# A minibinder for a DUF3368 domain-containing protein

The target is a DUF3368 domain-containing protein from a Candidatus Woesearchaeota archaeon.

Target sequence: MIVNASPLIIFGKLNRIDILKNLYKKIEITNEVYREVVLKGVEQNLRDALVVKEHIDDKNINIFTLAPKFFDTASRIQLIYNIDIGEAETIALALQLNKKEIIIDEIAAREAAKAFGIKTIGSLRVLLIAYREGLIDKEEINNFINEMENSKYRFSTKVLLEFWDLLGKIKKK

Starting binder sequence: MKLSQEEIDKLYRKYQYKVYEYAKKKGYDLEAMYTNNEKYIEVAYELFKENGLEELFRKLYLGQ

In silico complex, binder last:
Amino acid sequence: MIVNASPLIIFGKLNRIDILKNLYKKIEITNEVYREVVLKGVEQNLRDALVVKEHIDDKNINIFTLAPKFFDTASRIQLIYNIDIGEAETIALALQLNKKEIIIDEIAAREAAKAFGIKTIGSLRVLLIAYREGLIDKEEINNFINEMENSKYRFSTKVLLEFWDLLGKIKKK
Amino acid sequence: MKLSQEEIDKLYRKYQYKVYEYAKKKGYDLEAMYTNNEKYIEVAYELFKENGLEELFRKLYLGQ
């Protein structure tokens, strides 16, 4: 499963990269996502960056470099859809590895991925799946959402209302 | 060396092309590089060292 920077940071801050491992077995990231999440974060002594680095060292997260022909693909995606280059490279890596689904949060990047026939899943949807599978409880989800609302990774009111509605419909665990 | 994060990102992009261009001239296996990130980094280090750019390599690839 290919994971973009925002979902990786979010699960790193939650200290629950294990959720991604348990649901998806292998996690793939670009060199750009590695640089953004790990190298910048370790330089700033960020705890979530150190957590992600440990999972890379343990081979739970694998780093891939784009082949040369996909550099131009990423640049065109970035320009056409007006998205971050890291997001464009994540979509380009999905094309390179012939992946049909990626974990990515930003709306314009999700629309770009869909235009290439790539299904997208956001961090909140991963949490719903994890809750259904008994990997996380409602108390931890509440603490997580509260933490993210006080950060630049906050979710829109519409997205959160849909999330809470779906979470309330899940029976168990 | 003091570079803004924007300058670092721009240099990273520029050198991505240069690393593969260098590998092609050397006759290295390009597929091994994009299927194995450690191999890519080894080739990148070789290029940067040849050009006296070891400090830039550390900033781009090691976060130092």

Every structure and binding outcome described here comes from computation, not from experiment.

## Helix 2 and its flanking contacts

Trial 1 makes the replacement T35→K in helix 2 of the starting binder, where the threonine only grazes target F64. The predicted effect on binding is neutral. The lysine also just brushes F64, so the added length and charge seem to find no use. The starting sequence remains the best design so far.

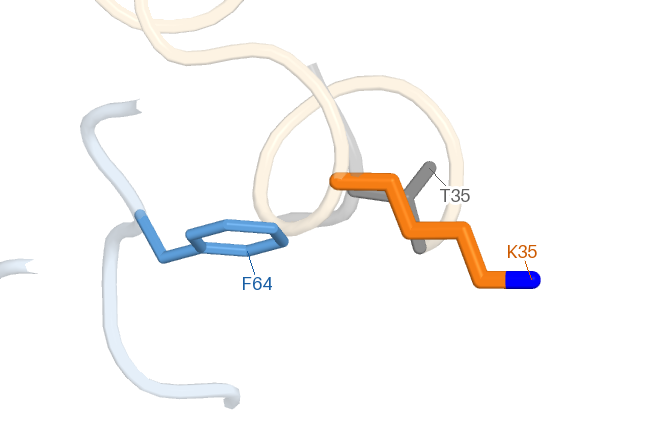
Binder T35→K beside target F64, with the old side chain gray, the new one orange and target residues blue. Here and below, any dashes link polar atoms that lie close in one sampled model; the discussion ignores those that don't recur across predictions.

Trial 2 combines Y17→F, Y34→K and Y61→F. Binder Y17, in helix 1, lies against target F71 and hydrogen-bonds to target D72; binder Y34, in helix 2, rests on target A67; binder Y61, in helix 4, skims target L39. The variant's predicted grip on the target loosens, and no reliable bound structure emerges. Phenylalanine lacks the hydroxyl that could bond to D72, but any of the three replacements might be responsible. None is kept.

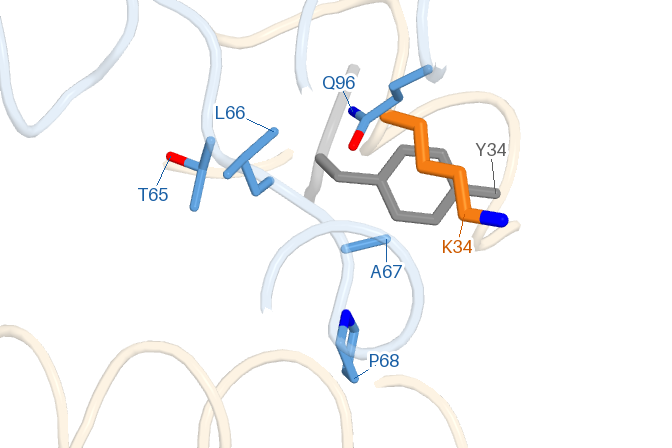
Binder Y34→K with target T65, L66, A67, P68 and Q96.

Trial 3 tries D9→W in helix 1. The aspartate forms a salt bridge with target R35, although it also sits near the like charge of target E32. Our model suggests that the replacement hinders recognition of the target, and it cannot place the variant with confidence. Tryptophan removes the possible repulsion, but probably at too high a price: it gives up the salt bridge and brings a bulky ring to a charged patch. D9 stays.

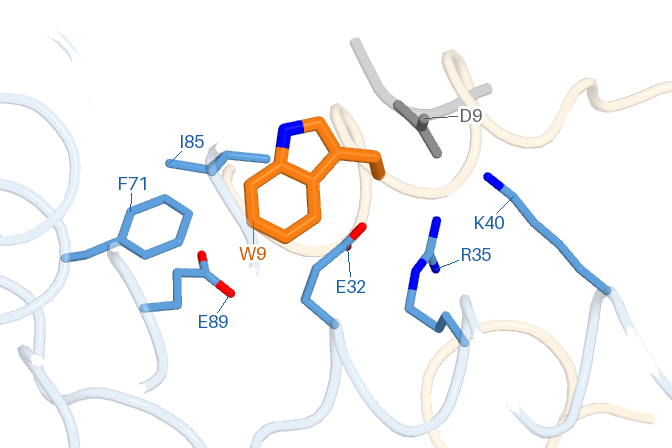
Binder D9→W with target E32, R35, K40, F71, I85 and E89.

Trial 4 makes Y34→F alone, at the binder tyrosine resting on target A67. The predicted outcome is a loss of binding, again without a dependable pose. Only a hydroxyl has gone, which hints that this position prefers some polar character, though the tyrosine's contacts do not explain why. The replacement is dropped.

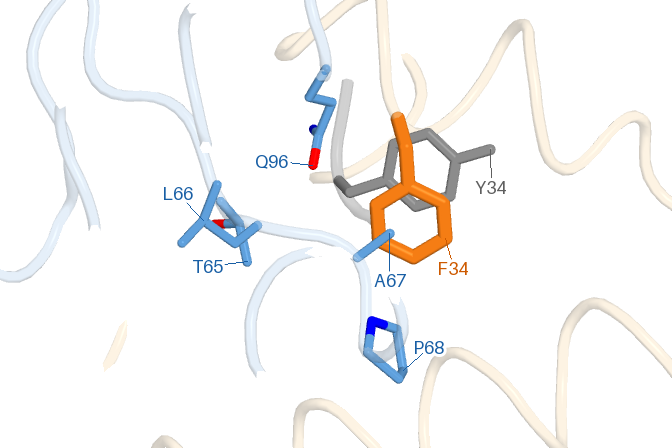
Binder Y34→F with target T65, L66, A67, P68 and Q96.

## Helices 3 and 4

Trial 5 makes L60→I in helix 4, where the leucine's backbone hydrogen-bonds to target R35. Carrying it, the binder is expected to attach about as firmly as before. Isoleucine keeps the same bond, which makes sense because a backbone contact can survive a modest change of side chain. The starting design stands.

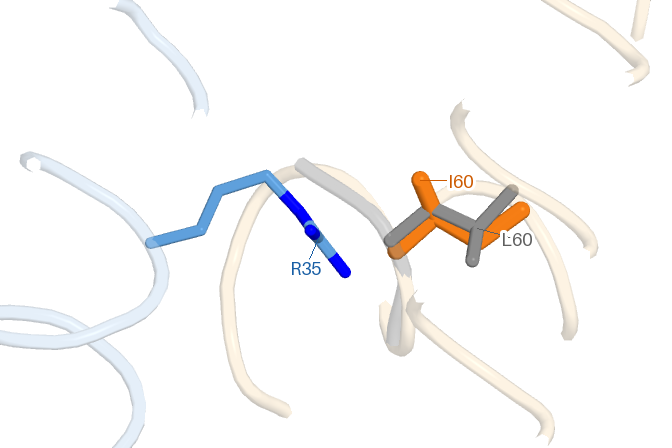
Binder L60→I beside target R35.

Trial 6 brings together N37→G and E38→V in helix 3 and G63→Y in the binder's tail. N37 hydrogen-bonds to target N31 and T65 and leans on target I63, E38 forms a salt bridge with target K59, and G63 lies at the fringe of target L39 and E43. What these replacements do to predicted binding is leave it much as it is.

The binder nevertheless shifts. G37 bonds through its backbone to target N31 and I63, V38 meets target Y34, and the new tyrosine lies against target R35, E36 and K40. Binder D9 and Y12 reach target I85, while the salt bridges from binder D9 to R35 and binder R13 to target E32 disappear. Gains and losses appear to cancel, and the set is not adopted.

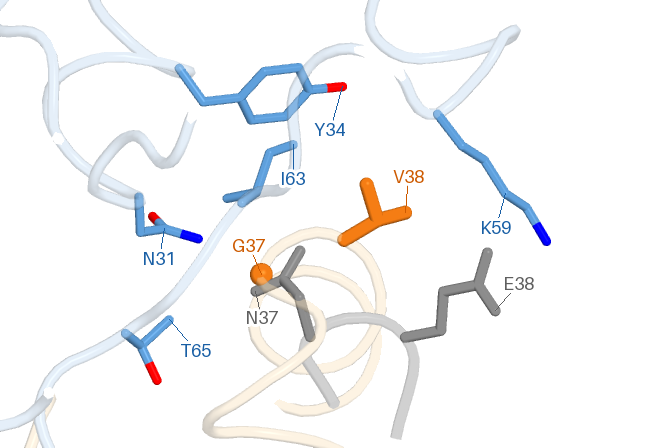
Binder N37→G and E38→V with target N31, Y34, K59, I63 and T65.

## Target F64 to F71, and the edge at K40

Trial 7 combines Q16→H in helix 1 with Y34→Q and T35→K in helix 2. Binder Q16 lies against target F71, binder Y34 rests on target A67, and T35 grazes target F64. The predicted effect, judged against the best design so far, is an improvement.

H16 keeps the F71 contact and adds a hydrogen bond to the backbone of target L66. Q34 still touches A67 and pairs its backbone with that of target T65, while K35 settles on F64. Binder M33 and Y20 also bond to T65, although Y20 gives up its L66 bond and its F71 contact. Exposed backbone in this target loop offers polar partners, and meeting them better may explain the gain. T35→K was neutral alone, but no single replacement can be credited. All three are carried forward.

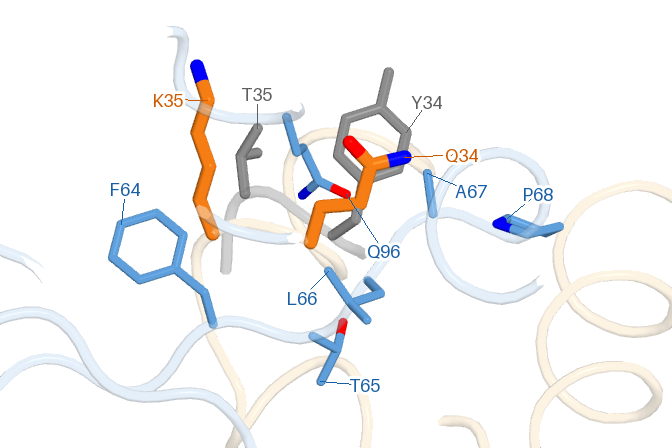
Binder Y34→Q and T35→K with target F64, T65, L66, A67, P68 and Q96.

Trial 8 makes Q5→R early in helix 1, where the glutamine lies against target K40. The variant's modelled grip loosens. Arginine puts a positive charge next to the lysine's, and repulsion plausibly outweighs a new contact between binder Y17 and target P68. Q5 is retained.

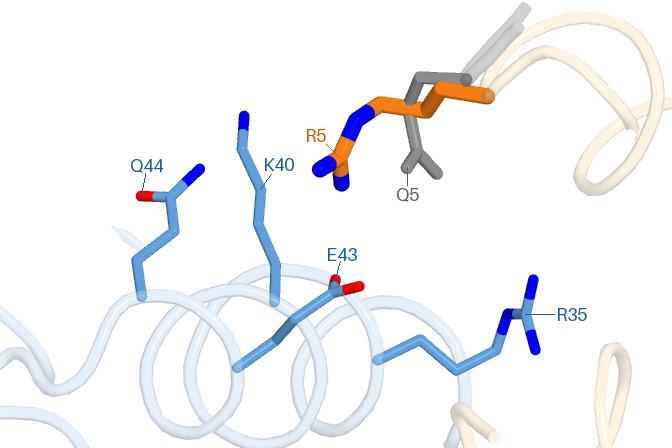
Binder Q5→R with target R35, K40, E43 and Q44.

## The surface around target N31, Y34 and I63

Trial 9 makes N37→Y in helix 3. In the best design so far, this asparagine hydrogen-bonds to target N31 and touches target I63. Our model suggests that the replacement greatly enhances recognition of the target. The ring spreads across target N31, Y34, I63 and T65, and binder Y20 gains contact with target A67, though the bond from binder L60 to target R35 is lost. The short asparagine seems to have left useful surface uncovered, notably target Y34. Y37 is carried forward.

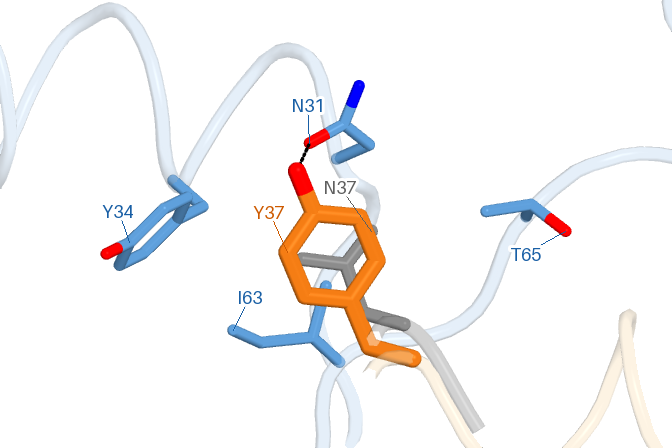
Binder N37→Y with target N31, Y34, I63 and T65.

Trial 10 combines Q34→H, E38→D and Y61→R. Binder Q34 pairs with the backbone of target T65 and rests on target A67, while E38 and Y61 only skim target K59 and L39, respectively. The predicted outcome is a large loss of binding.

H34 keeps the backbone bond but leaves A67, and the shorter D38 has no consistent partner. R61 packs against L39 and forms a salt bridge with target E43, and the L60 bond returns. However, binder Q5, D9 and Y20 lose their contacts with target K40, R35 and L66, respectively. A new salt bridge apparently cannot offset disruption elsewhere, though the blame cannot be assigned to one replacement. The set is discarded.

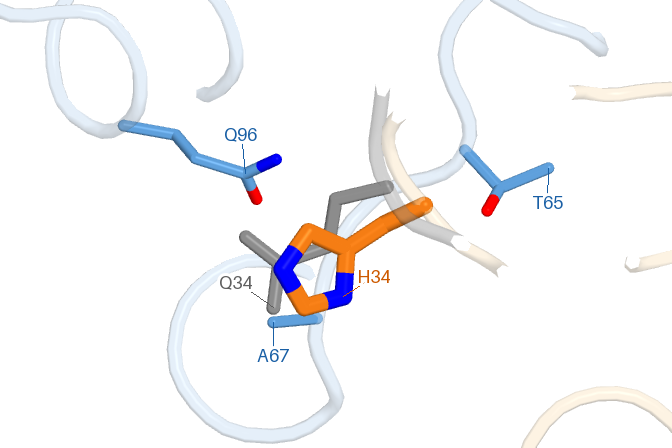
Binder Q34→H with target T65, A67 and Q96.

Trial 11 makes Y37→Q, replacing the ring that covers target N31, Y34, I63 and T65. Carrying it, the binder is predicted to attach more firmly. Glutamine still packs against target Y34 and I63, restores the hydrogen bond to N31, and pairs its backbone with that of I63. One carbon longer than asparagine, it seems to combine that residue's hydrogen bonding with much of tyrosine's reach. This becomes the best design so far.

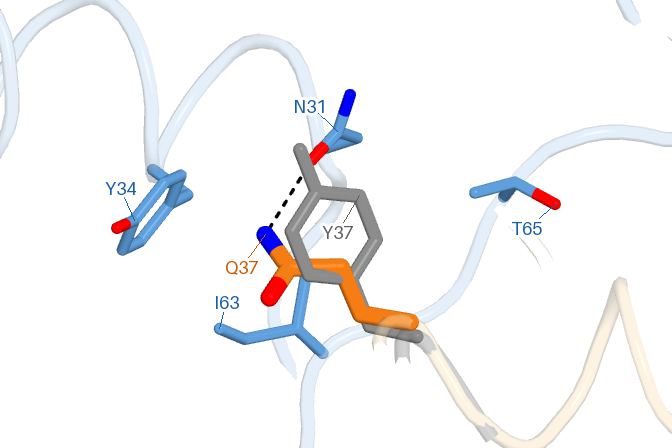
Binder Y37→Q with target N31, Y34, I63 and T65.

## Helix 1 and the rim of the interface

Trial 12 makes D9→Q, at the aspartate that forms a salt bridge with target R35. The replacement is computed to weaken binding. Glutamine hydrogen-bonds to target E32 and touches target I85, and binder Q5 picks up a bond to R35. Yet the salt bridge is gone, binder Y12 leaves R35 for target N31, and binder Y20 leaves target A67. As with tryptophan, losing the negative charge is a likely cause. D9 stays.

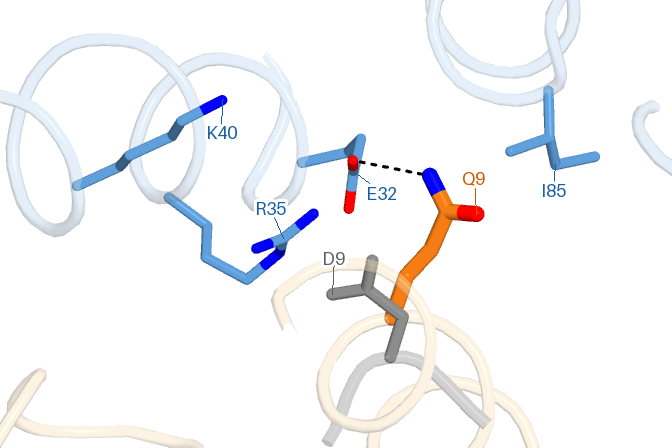
Binder D9→Q with target E32, R35, K40 and I85.

Trial 13 makes Y17→F alone. The tyrosine now lies against target P68, F71 and D72 and hydrogen-bonds to D72. The predicted effect is a reduction in binding. Phenylalanine keeps only the P68 contact, and in helix 3, Q37 loses its backbone pairing with target I63 and E38 its salt bridge with target K59. The hydroxyl probably anchors the ring and may help position the whole binder. Y17 is retained.

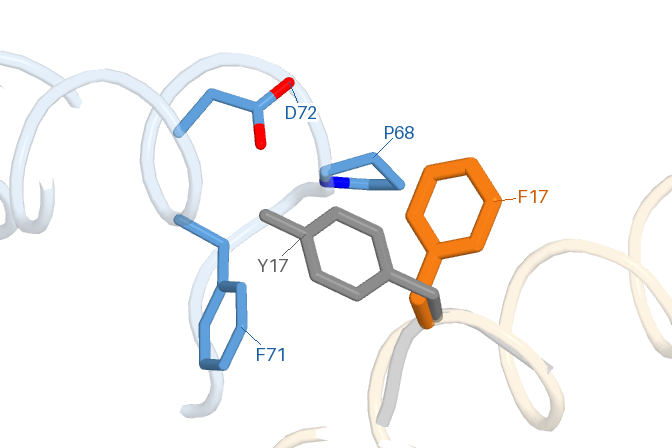
Binder Y17→F with target P68, F71 and D72.

Trial 14 makes L62→P in helix 4, where the leucine has only glancing contact with target L39. The variant's predicted grip loosens sharply, and no trustworthy complex emerges. So slight a contact hardly explains this. Proline lacks the backbone hydrogen that a helix uses, so it may distort helix 4, or the leucine may support the binder's own fold. L62 stays.

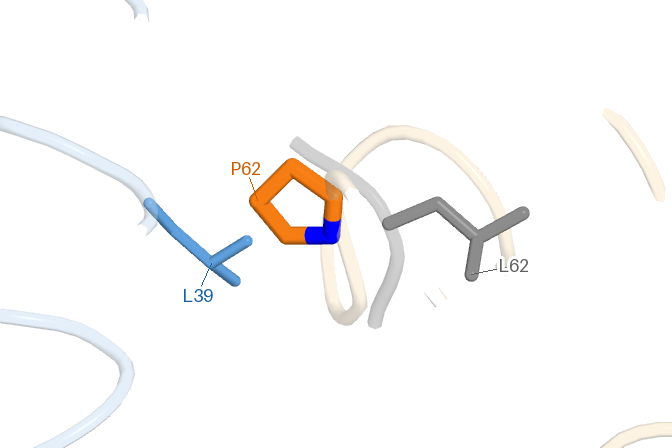
Binder L62→P beside target L39, with the variant laid onto the earlier design's pose.

Trial 15 makes H16→W in helix 1. The histidine bonds to the backbone of target L66 and lies against target F71. Our model suggests that the replacement severely hinders recognition. Tryptophan keeps both interactions and adds packing against target T65 and L66, but binder Y17 loses target P68 and binder Y20 loses target A67. The larger ring may crowd its neighbors off the target, so one residue gains contacts while the interface suffers. H16 is kept.

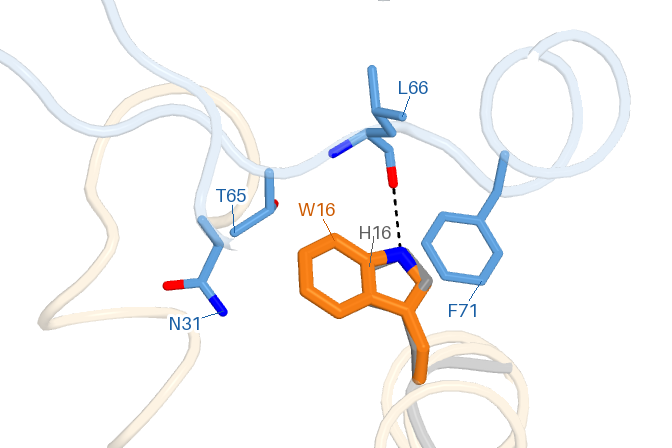
Binder H16→W with target N31, T65, L66 and F71.

Trial 16 combines Q5→E, K35→A and L62→F. Binder Q5 rests against target K40, K35 rests on target F64, and L62 brushes target L39. The predicted outcome is a large loss of binding. E5 forms a salt bridge with K40 and A35 still touches F64, but F62 finds no stable partner and binder Y20 leaves target A67. These changes do not readily explain so large a drop, and the culprit is not isolated. None is carried forward.

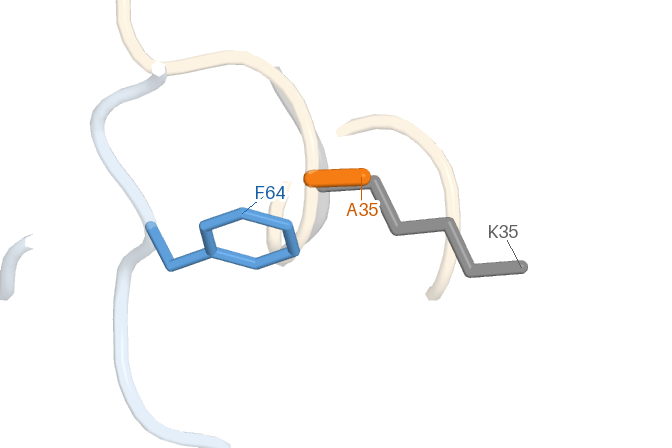
Binder K35→A beside target F64.

Trial 17 makes Q5→M, again at the glutamine beside target K40. Carrying it, the binder is expected to attach far less firmly, and its placement becomes uncertain. Methionine is similar in size but lacks the polar amide, which may suit these charged surroundings. That is only a partial explanation, since glutamine merely packs against K40. Q5 stays.

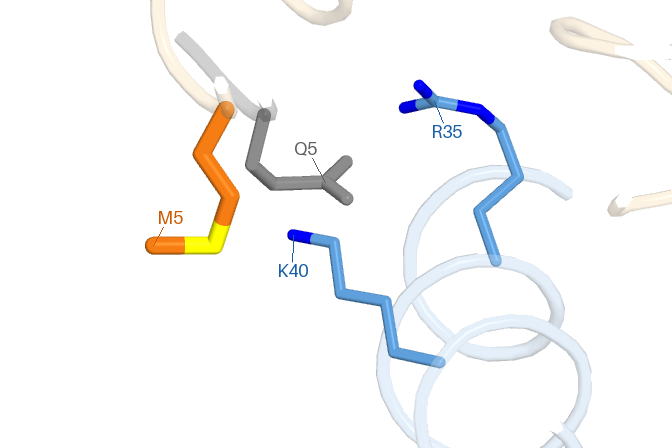
Binder Q5→M with target R35 and K40, with the variant laid onto the earlier design's pose.

Trial 18 combines D9→S, E38→G and Y61→W. Binder D9 and E38 form salt bridges with target R35 and K59, respectively, and Y61 skims target L39. The set is computed to weaken binding greatly, leaving no reliable pose. Neither serine nor glycine can sustain a salt bridge, and glycine may also destabilize helix 3, but the tryptophan could contribute too. The replacements are dropped.

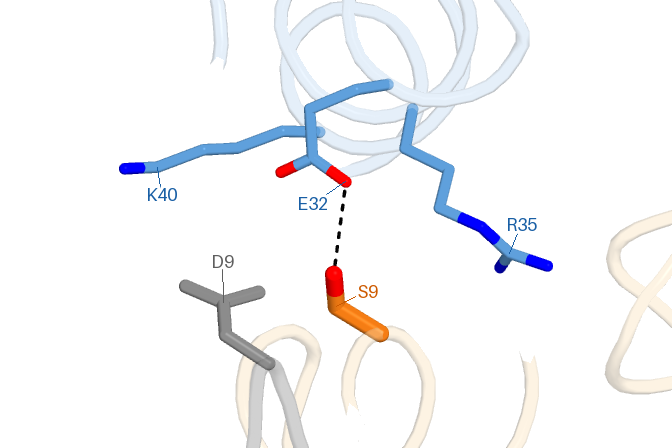
Binder D9→S with target E32, R35 and K40.

## What this target wants from a binder

The best design overall comes from trial 11. It carries Q16→H, Y34→Q, T35→K and N37→Q, has a confidently modelled interface, and is predicted to bind far better than the start.

Final binder sequence: MKLSQEEIDKLYRKYHYKVYEYAKKKGYDLEAMQKNQEKYIEVAYELFKENGLEELFRKLYLGQ

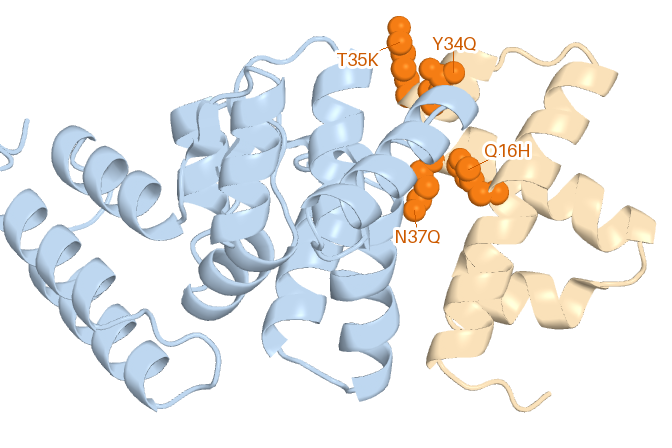
The whole final complex, with the target pale blue, the binder pale orange and side chains that differ from the start as orange spheres.

The predictions favor a binder that follows target F64 to D72 with both packing and hydrogen bonds. Binder position 17 needs a ring with a hydroxyl for target D72, while position 16 accommodates a compact ring that can bond to the target's L66 backbone. H16, Q34 and K35 are favored as a set, with binder Y20, M33 and Q34 all bonding to target T65. At binder position 37, the preference is for enough reach to touch target Y34, ideally with an amide for target N31.

Around this center, the predictions favor a negative charge at binder position 9 for target R35 and a neutral, polar glutamine at position 5 beside target K40. The best design also pairs binder R13 with target E89 and binder E38 with target K59, though neither is tested alone.

They disfavor tryptophan at binder positions 9 and 16, phenylalanine at 17 and 34, arginine or methionine at 5, and proline at 62. An added contact is best judged by what happens to the rest of the interface.